Designing a minibinder against a PTS IIA component

The target is the PTS system mannose/fructose/sorbose family IIA component from Erysipelotrichales.

Target sequence: MNMEIIIMGHGHFASGLYSTLELIGGEQEHVAWIDFTEDKDMDGLLEELKETADKMSECDNVLIACDLDGGTPYKTALLYSMQHQDVEIVSGISFPFLLELSLTRDMVDDMDTLLETTMNSARTAMKRFDLSQMGM

Starting binder sequence: MSLAEEILAEARELVRAASADDDADPHDVGKALQRLFWADPNMTEEQLEEFREIMLDFFDWWDEMARKQGGGHHHHHHF

Predicted complex (target, then binder):
């Protein structure tokens, strides 16, 4: 699928995840980040989102990946999606989510399948070390 | 009344009704607002600004709901 990924979160959540993606996943096309830092408000964040999406207008789909449900990045994405088609919004993302999405988005043509598979995989990647299960 | 005026009136009522319902889910309200907005692709610039104001009222309610669930001063102006 021809998809742009825009990471958007509080502080340096987005730039931090992007730096890890470059380190572990290599150079990524059609991935951008926007940090919601103390100097910004929702209007400024929305303008950055519009500008960022416009730079990658060759993509047919935009996925906005946010840190927190109901936070300003998430609400800004929702406002953007009111005036733009083919926008998906997800929240509570992790690095495993971002890495899998970036590596598999070109191999899956169905948005619902891509997101469901990636979100399920990311949820299971959150593990607690448990000595009672070490003996398998 | 035009389709856009009907949509704006319904959107205001949606937010008002949600504010009076302690069990309202922000995601259900957000989906309903999106569906209403997309019912008329021909809103004027003034009508689009009115819808944006309704969205901001919805966000204020969402913040208030989250604060009540957090049991105090849980949300900060930069959330």
């Amino acid at each position: 699928m021809n998809m742009e990924i825009i990471i958007m979160g509080h502080g340096h959540f987005a730039s931090g995840l992007y730096s890890t993606l470059e380190l572990i996943g290599g150079e990524q096309e059609h991935v951008a980040w926007i940090d919601f830092t103390e100097d910004k408000d929702m209007d400024g964040l929305l303008e950055e989102l519009k500008e960022t999406a416009d730079k990658m207008s060759e993509c047919d789909n935009v996925l906005i990946a946010c840190d927190l449900d109901g936070g300003t990045p998430y609400k800004t994405a929702l406002l953007y999606s009111m005036q733009h088609q083919d926008v998906e919004i997800v929240s509570g993302i992790s690095f495993p989510f971002l890495l899998e999405l970036s590596l598999t988005r070109d191999m899956v043509d169905d948005m619902d399948t891509l997101l469901e598979t990636t979100m399920n995989s990311a949820r299971t990647a959150m593990k607690r070390f448990d000595l009672s299960q070490m003996g398998m | 009344m035009s389709l856009a005026e009907e949509i704006l009136a319904e959107a205001r009522e949606l937010v008002r009704a949600a504010s009076a319902d302690d069990d309202a889910d922000p995601h259900d309200v957000g989906k309903a607002l999106q569906r209403l907005f997309w019912a008329d692709p021909n809103m004027t610039e003034e009508q689009l600004e009115e819808f944006r104001e309704i969205m901001l009222d919805f966000f204020d309610w969402w913040d208030e709901m989250a604060r009540k669930q957090g049991g105090g001063h849980h949300h900060h102006h930069h959330f």

Every structure and binding outcome here is a computed prediction, not a measurement.

1. What's the likely effect of p.Asp63Trp on the starting binder? Likely a large loss in binding. Asp63, in the binder's third helix, forms a salt bridge with target Lys75. With tryptophan there, the binder cannot be placed reliably on the target. Losing the charge pair and adding a bulky ring may both contribute. The starting design remains the running best.

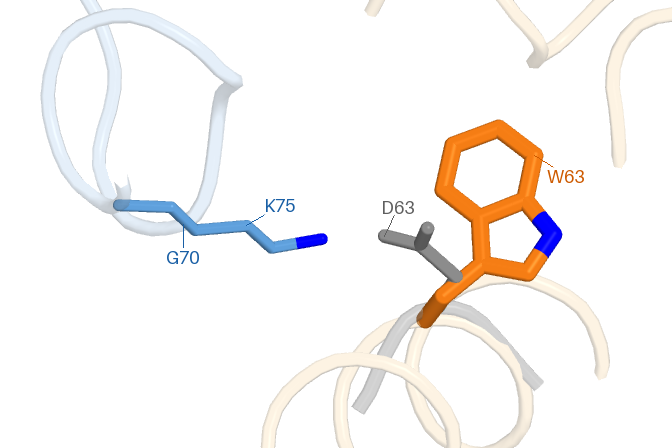
The p.Asp63Trp change, with the old side chain in gray, the new one in orange, and target Gly70 and Lys75 in blue. In every panel, a dashed line is a polar contact in that particular model; a bond that most other predictions lack is treated as absent in the text.

2. If we introduce p.Asp63Asn, should we expect the binder to improve? No, expect a decline. Asparagine is about the size of aspartate and still reaches target Lys75, but the salt bridge becomes a hydrogen bond from a neutral group. This suggests that the negative charge itself matters, and Asp63 stays.

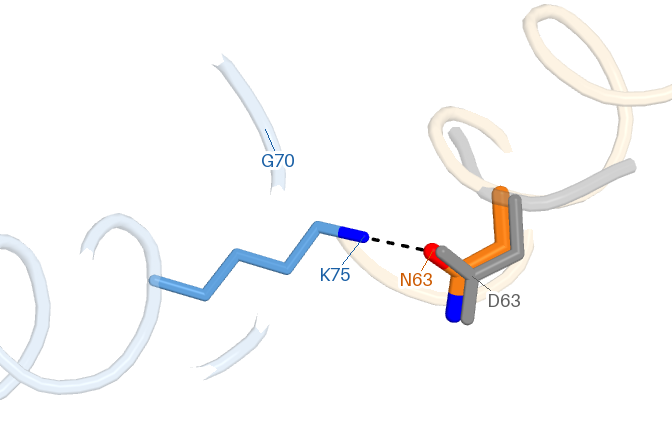
The p.Asp63Asn change beside target Gly70 and Lys75.

3. True or false: with p.Met55Gln and p.Phe58Trp, the binder is predicted to bind less well than the running best. True, weaker binding is predicted. In the third helix, Met55 rests against target Leu78, Leu79 and Met82, whereas glutamine keeps only Leu79. Phe58 only grazes target Leu78, while tryptophan presses against both Leu78 and Met82. Binder Trp38 and Trp62 gain some packing, but hydrogen bonds to target Ser81 and the Met82 backbone disappear. A polar amide may suit this greasy patch poorly, though the two changes cannot be judged separately. Neither is kept.

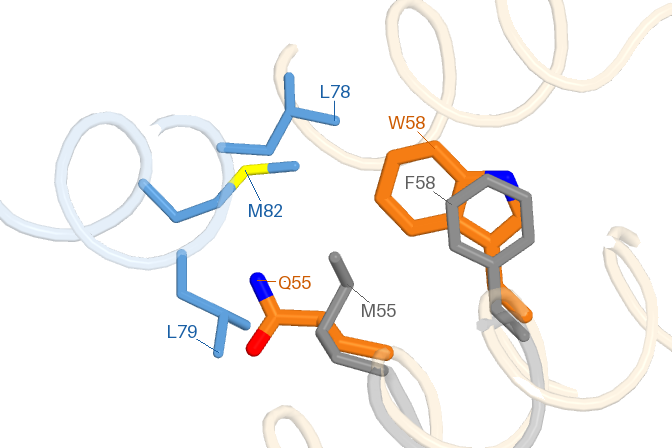
The p.Met55Gln and p.Phe58Trp changes with target Leu78, Leu79 and Met82.

4. Is the p.Gln34Asn variant predicted to bind the target less well than the running best? Yes, less well. Gln34, in the binder's second helix, hydrogen-bonds to target Ser81 and lies against Met82. Asparagine, one carbon shorter, hardly reaches either, and the contacts of nearby binder Phe37 and Trp38 shift. The position seems to need reach, so the change is dropped.

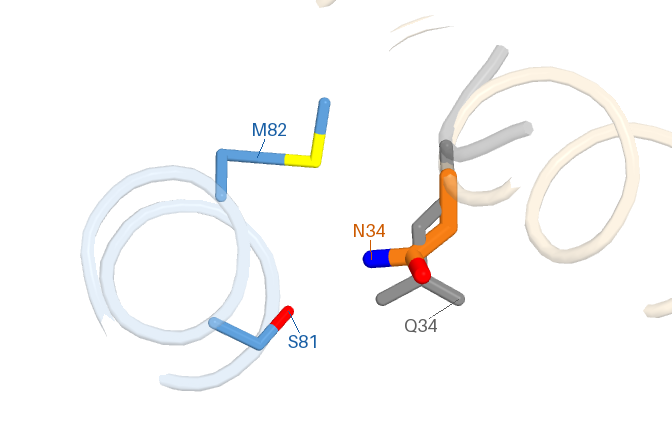
The p.Gln34Asn change with target Ser81 and Met82.

5. What's the likely effect of p.His27Tyr? Likely a loss in binding. His27, in the second helix, hydrogen-bonds to target Asp69. Tyrosine gives up that bond and only brushes target Tyr74, while binder Trp62 loses contact with target Lys75. The smaller histidine ring probably places its polar group better for the aspartate. His27 stays.

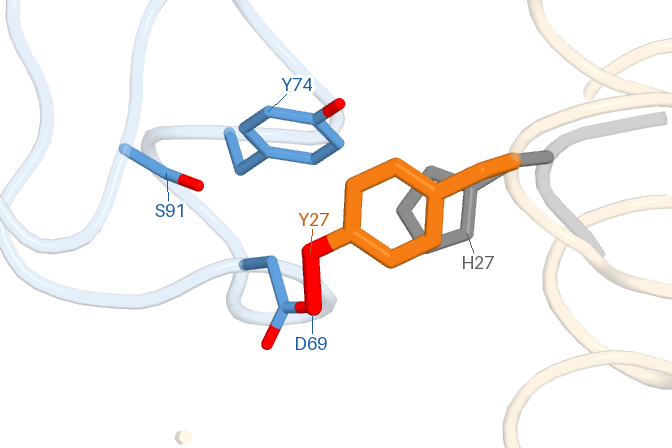
The p.His27Tyr change with target Asp69, Tyr74 and Ser91.

6. If we introduce p.His27Tyr together with p.Trp62His, should we expect the binder to improve? No, expect a steep decline. In the running best, His27 bonds to target Asp69, and Trp62 in the third helix covers target Gly70, Tyr74 and Lys75. The variant yields no trustworthy model of the complex. Since p.His27Tyr alone costs less, shrinking the broad tryptophan ring probably adds to the damage. Both changes are discarded.

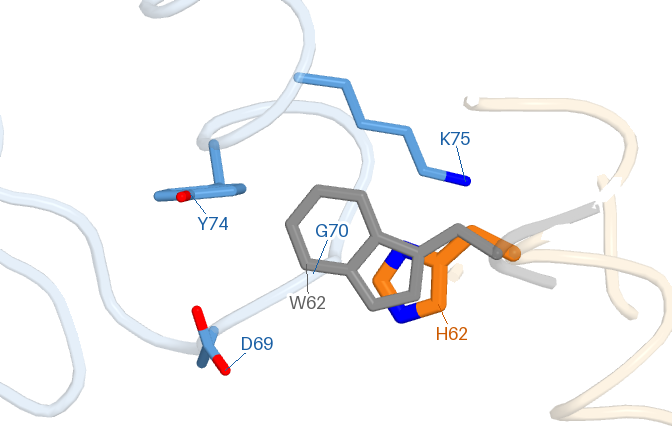
The p.Trp62His change with target Asp69, Gly70, Tyr74 and Lys75.

7. True or false: with p.Trp38Tyr, the binder is no longer expected to bind as well as the running best. True, it is expected to bind less well. Trp38, in the second helix, hydrogen-bonds to the backbone of target Met82. Tyrosine bonds instead to the backbone of target Ser81 and His84. These contacts alone do not explain the loss, although the larger indole ring may fit the surface better. Trp38 is retained.

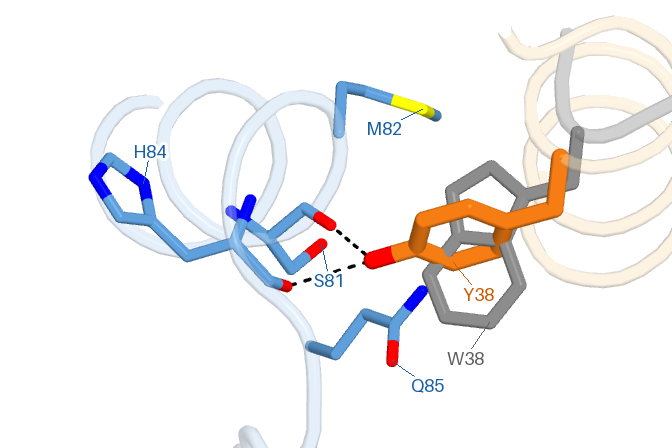
The p.Trp38Tyr change with target Ser81, Met82, His84 and Gln85.

8. Is the p.Phe37Leu variant predicted to bind the target less well than the running best? No, it is predicted to bind better. Phe37, in the second helix, touches target Met82 and Gln83. Leucine keeps only Met82, and binder Gln34 loses a hydrogen bond to target Ser81. No new contact accounts for the gain; perhaps a smaller hydrophobic side chain settles more easily beside the methionine. This variant becomes the running best.

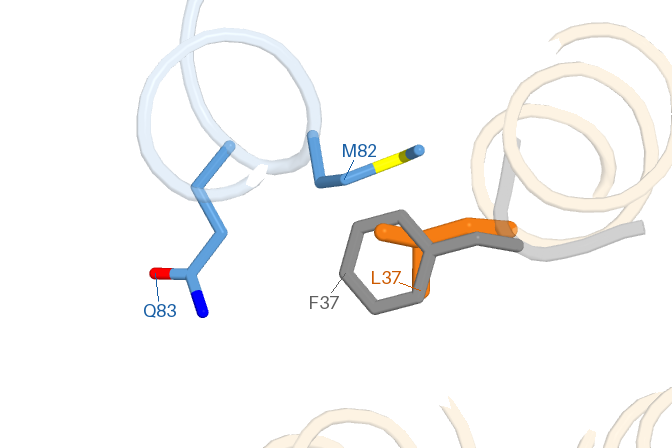
The p.Phe37Leu change beside target Met82 and Gln83.

9. What's the likely effect of p.Gly30Met with p.Phe79Ile? Likely a large loss in binding. Gly30, in the second helix, scarcely meets target Met82, whereas methionine reaches target Leu78. At the binder's tail, isoleucine keeps Phe79's backbone hydrogen bonds to target His10 and Thr72 but loses its packing against Leu68, Gly70 and Gly71. Target Met82 gains binder Phe51 as a partner but loses contacts with Gln34 and Trp38, and binder Met55 leaves target Leu78. This variant cannot show which change is responsible, and neither is kept.

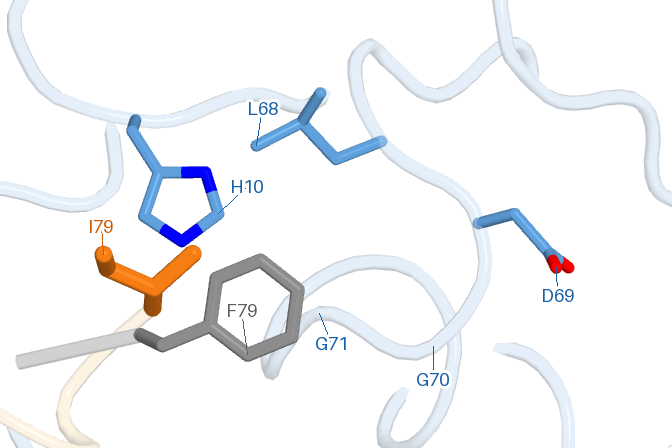
The p.Phe79Ile change with target His10, Leu68, Asp69, Gly70 and Gly71.

10. If we introduce p.Gln34Leu and p.Glu50Gln, should we expect the binder to improve? Yes, improvement is expected. Gln34 hydrogen-bonds to the backbone of target Ser81 and touches Met82; leucine packs against both. Binder Trp38 now meets target Ser81 and bonds to its backbone, while some packing elsewhere shifts or is lost. Position 50, in the third helix, has no lasting target contact before or after. Leucine is thus the likelier cause, perhaps offering nonpolar surface that asparagine lacks, but it is not tested alone. Both changes join p.Phe37Leu in the running best.

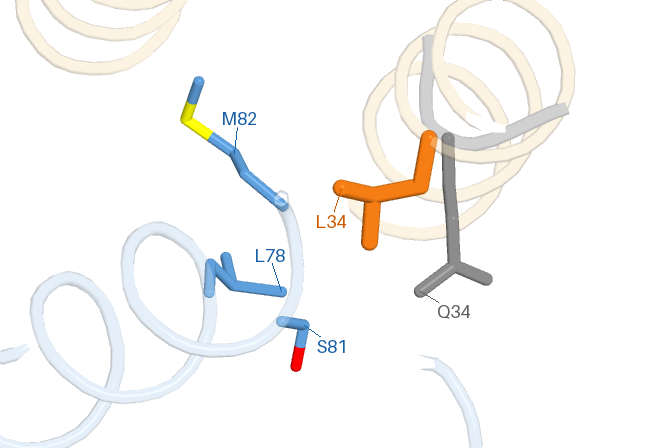
The p.Gln34Leu change with target Leu78, Ser81 and Met82.

11. True or false: with p.Gly30Met as its only new change, the binder is predicted to bind less well than the running best. True, predicted binding falls. Glycine makes no consistent contact here, and methionine again reaches target Leu78. However, binder Leu34 and Trp38 stop packing against target Ser81, and the contacts of binder His27 and Met55 rearrange. The added bulk may nudge the second helix out of position. Gly30 stays.

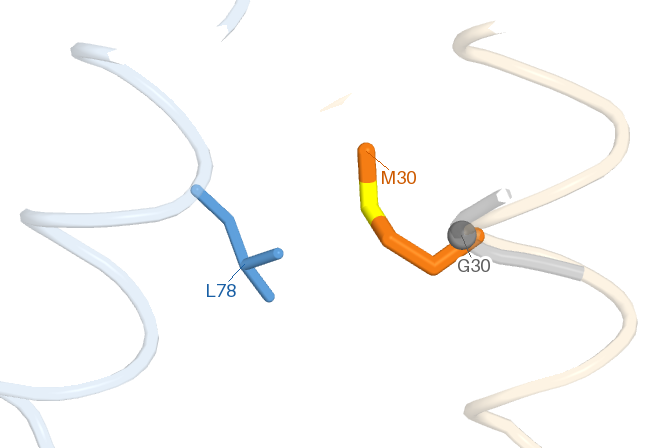
The p.Gly30Met change beside target Leu78.

12. Is the variant with p.Glu53Ala and p.Glu64Asp expected to bind less well than the running best? No, about as well. Both positions lie in the binder's third helix, and neither engages the target steadily with either side chain. That is probably why removing one charge and shortening another acidic side chain matters little. The running best is unchanged.

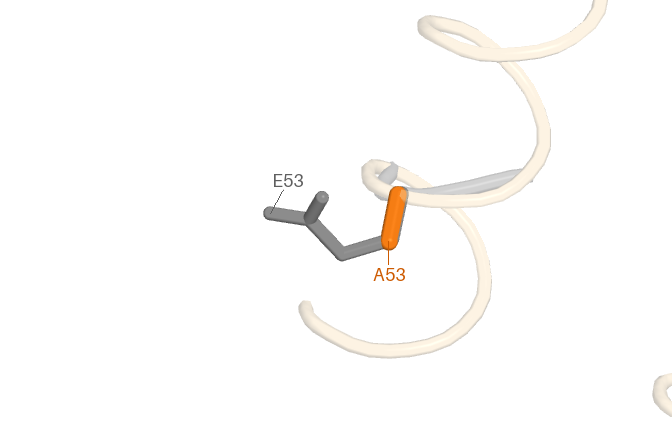
The p.Glu53Ala change, with no target residue near enough to be drawn.

13. What's the likely effect of p.Arg52Lys? Likely no real change in binding. Arg52, in the third helix, forms a salt bridge with target Asp43 and leans on Met82. Lysine preserves both interactions and also touches target Leu79. A long, positively charged side chain of either kind appears to serve. With no clear gain, Arg52 stays.

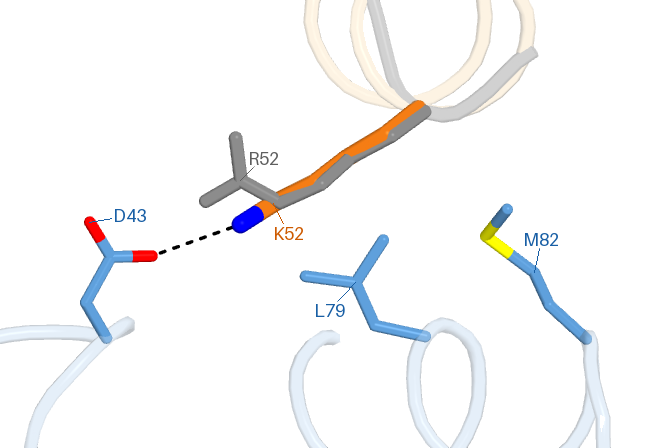
The p.Arg52Lys change with target Asp43, Leu79 and Met82.

14. If we introduce p.Trp62Asn and p.Phe79Tyr, should we expect the binder to improve? No, expect a severe decline. Binder Trp62 lies across target Gly70, Tyr74 and Leu78, and Phe79 sits against target Leu68, Gly70 and Gly71. The variant's placement is too uncertain to assign new contacts. A second steep drop with a smaller polar residue at position 62 points toward the tryptophan, although the added hydroxyl at 79 could also hurt. Neither change is carried forward.

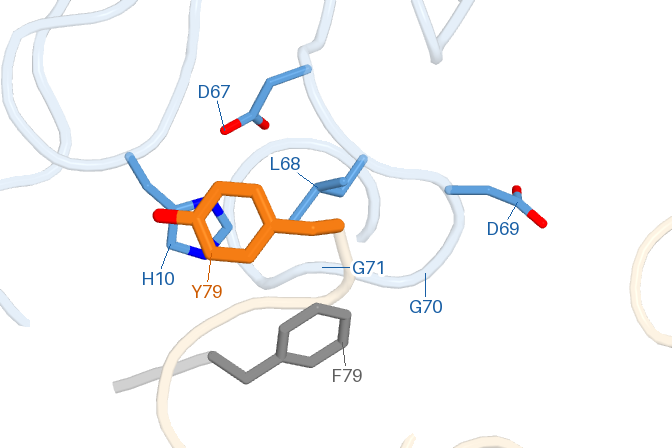
The p.Phe79Tyr change, overlaid on the earlier design's pose, with target His10 and Asp67 through Gly71.

15. True or false: with p.Glu46Asp and p.Phe79Ile, the binder is no longer expected to bind as well as the running best. False; it is expected to bind about as well. Position 46, in the third helix, has no persistent target contact either way. Isoleucine again loses the ring's packing but keeps the backbone bonds to target His10 and Thr72, while binder His78 loses contact with target Glu38. The tail's backbone may therefore matter more than its ring. This also casts suspicion on p.Gly30Met, or the combination, in variant 9, though the running best has since changed. Neither change is adopted.

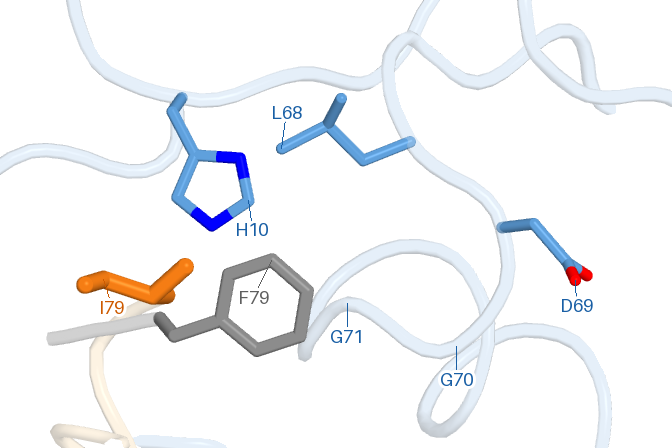
The p.Phe79Ile change near target His10 and Leu68 through Gly71.

16. Is the p.Phe59Pro variant predicted to bind the target less well than the running best? Yes, far less well. Phe59, in the middle of the third helix, nestles among target Met42, Lys75, Leu78 and Leu79. With proline, no dependable bound arrangement emerges. Proline removes the aromatic ring and cannot donate a helical backbone hydrogen bond, so it may damage both the interface and the helix. Phe59 stays.

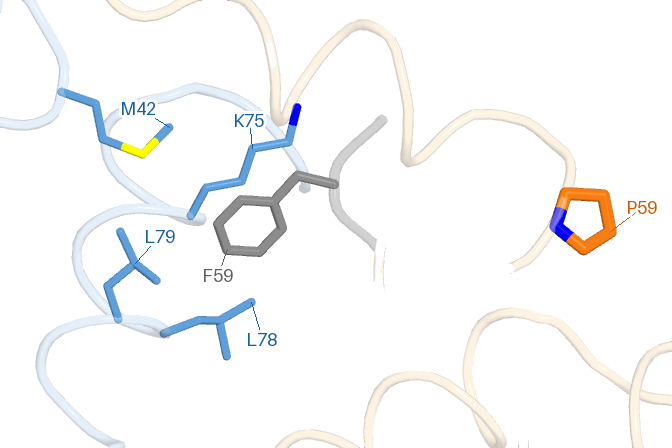
The p.Phe59Pro change, overlaid on the earlier design's pose, with target Met42, Lys75, Leu78 and Leu79.

17. What's the likely effect of p.Ser2Thr with p.Glu53Ala? Likely no real change in binding. Ser2 lies in the binder's opening loop and Glu53 in its third helix. Neither the old nor the new residues hold a stable contact with the target, which fits the neutral result. The running best stands.

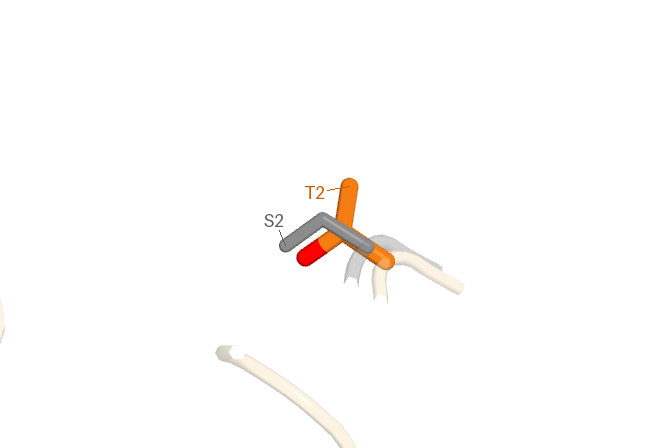
The p.Ser2Thr change, with no target residue close enough to show.

The best design overall is variant 10, carrying p.Gln34Leu, p.Phe37Leu and p.Glu50Gln. It is predicted to bind far better than the starting design, and its interface is modelled with confidence.

Final binder sequence: MSLAEEILAEARELVRAASADDDADPHDVGKALLRLLWADPNMTEEQLEQFREIMLDFFDWWDEMARKQGGGHHHHHHF

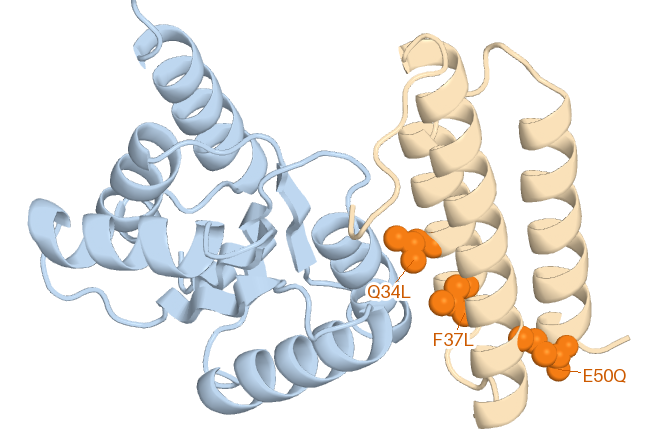
The whole final complex, with the target in pale blue, the binder in pale orange, and side chains that differ from the start as orange spheres.

What does this target want from a binder? The predictions favor hydrophobic cover for the target helix bearing Tyr74, Leu78, Leu79 and Met82. The binder's third helix supplies it through Met55 and the large aromatic rings of Phe59 and Trp62. Its second helix fares best with leucines at 34 and 37 against target Met82, and with Trp38 bonding to the nearby target backbone.

Around that core, the predictions favor matched polar partners: a negative charge at binder position 63 for target Lys75, arginine or lysine at 52 for target Asp43, and histidine at 27 for target Asp69. In the binder's tail, His78 lies along target Phe36 to Glu38, and the backbone of residue 79 bonds to target His10 and Thr72 with either phenylalanine or isoleucine.

The predictions disfavor removing the charge at binder position 63, as well as proline at 59, methionine at 30, asparagine at 34 and tyrosine at 27 or 38. Polar replacements at 55 and 62 also look risky, though they are tested only alongside other changes. The changes tried at 2, 46, 53 and 64, which lack steady target contacts, leave predicted binding about where it is.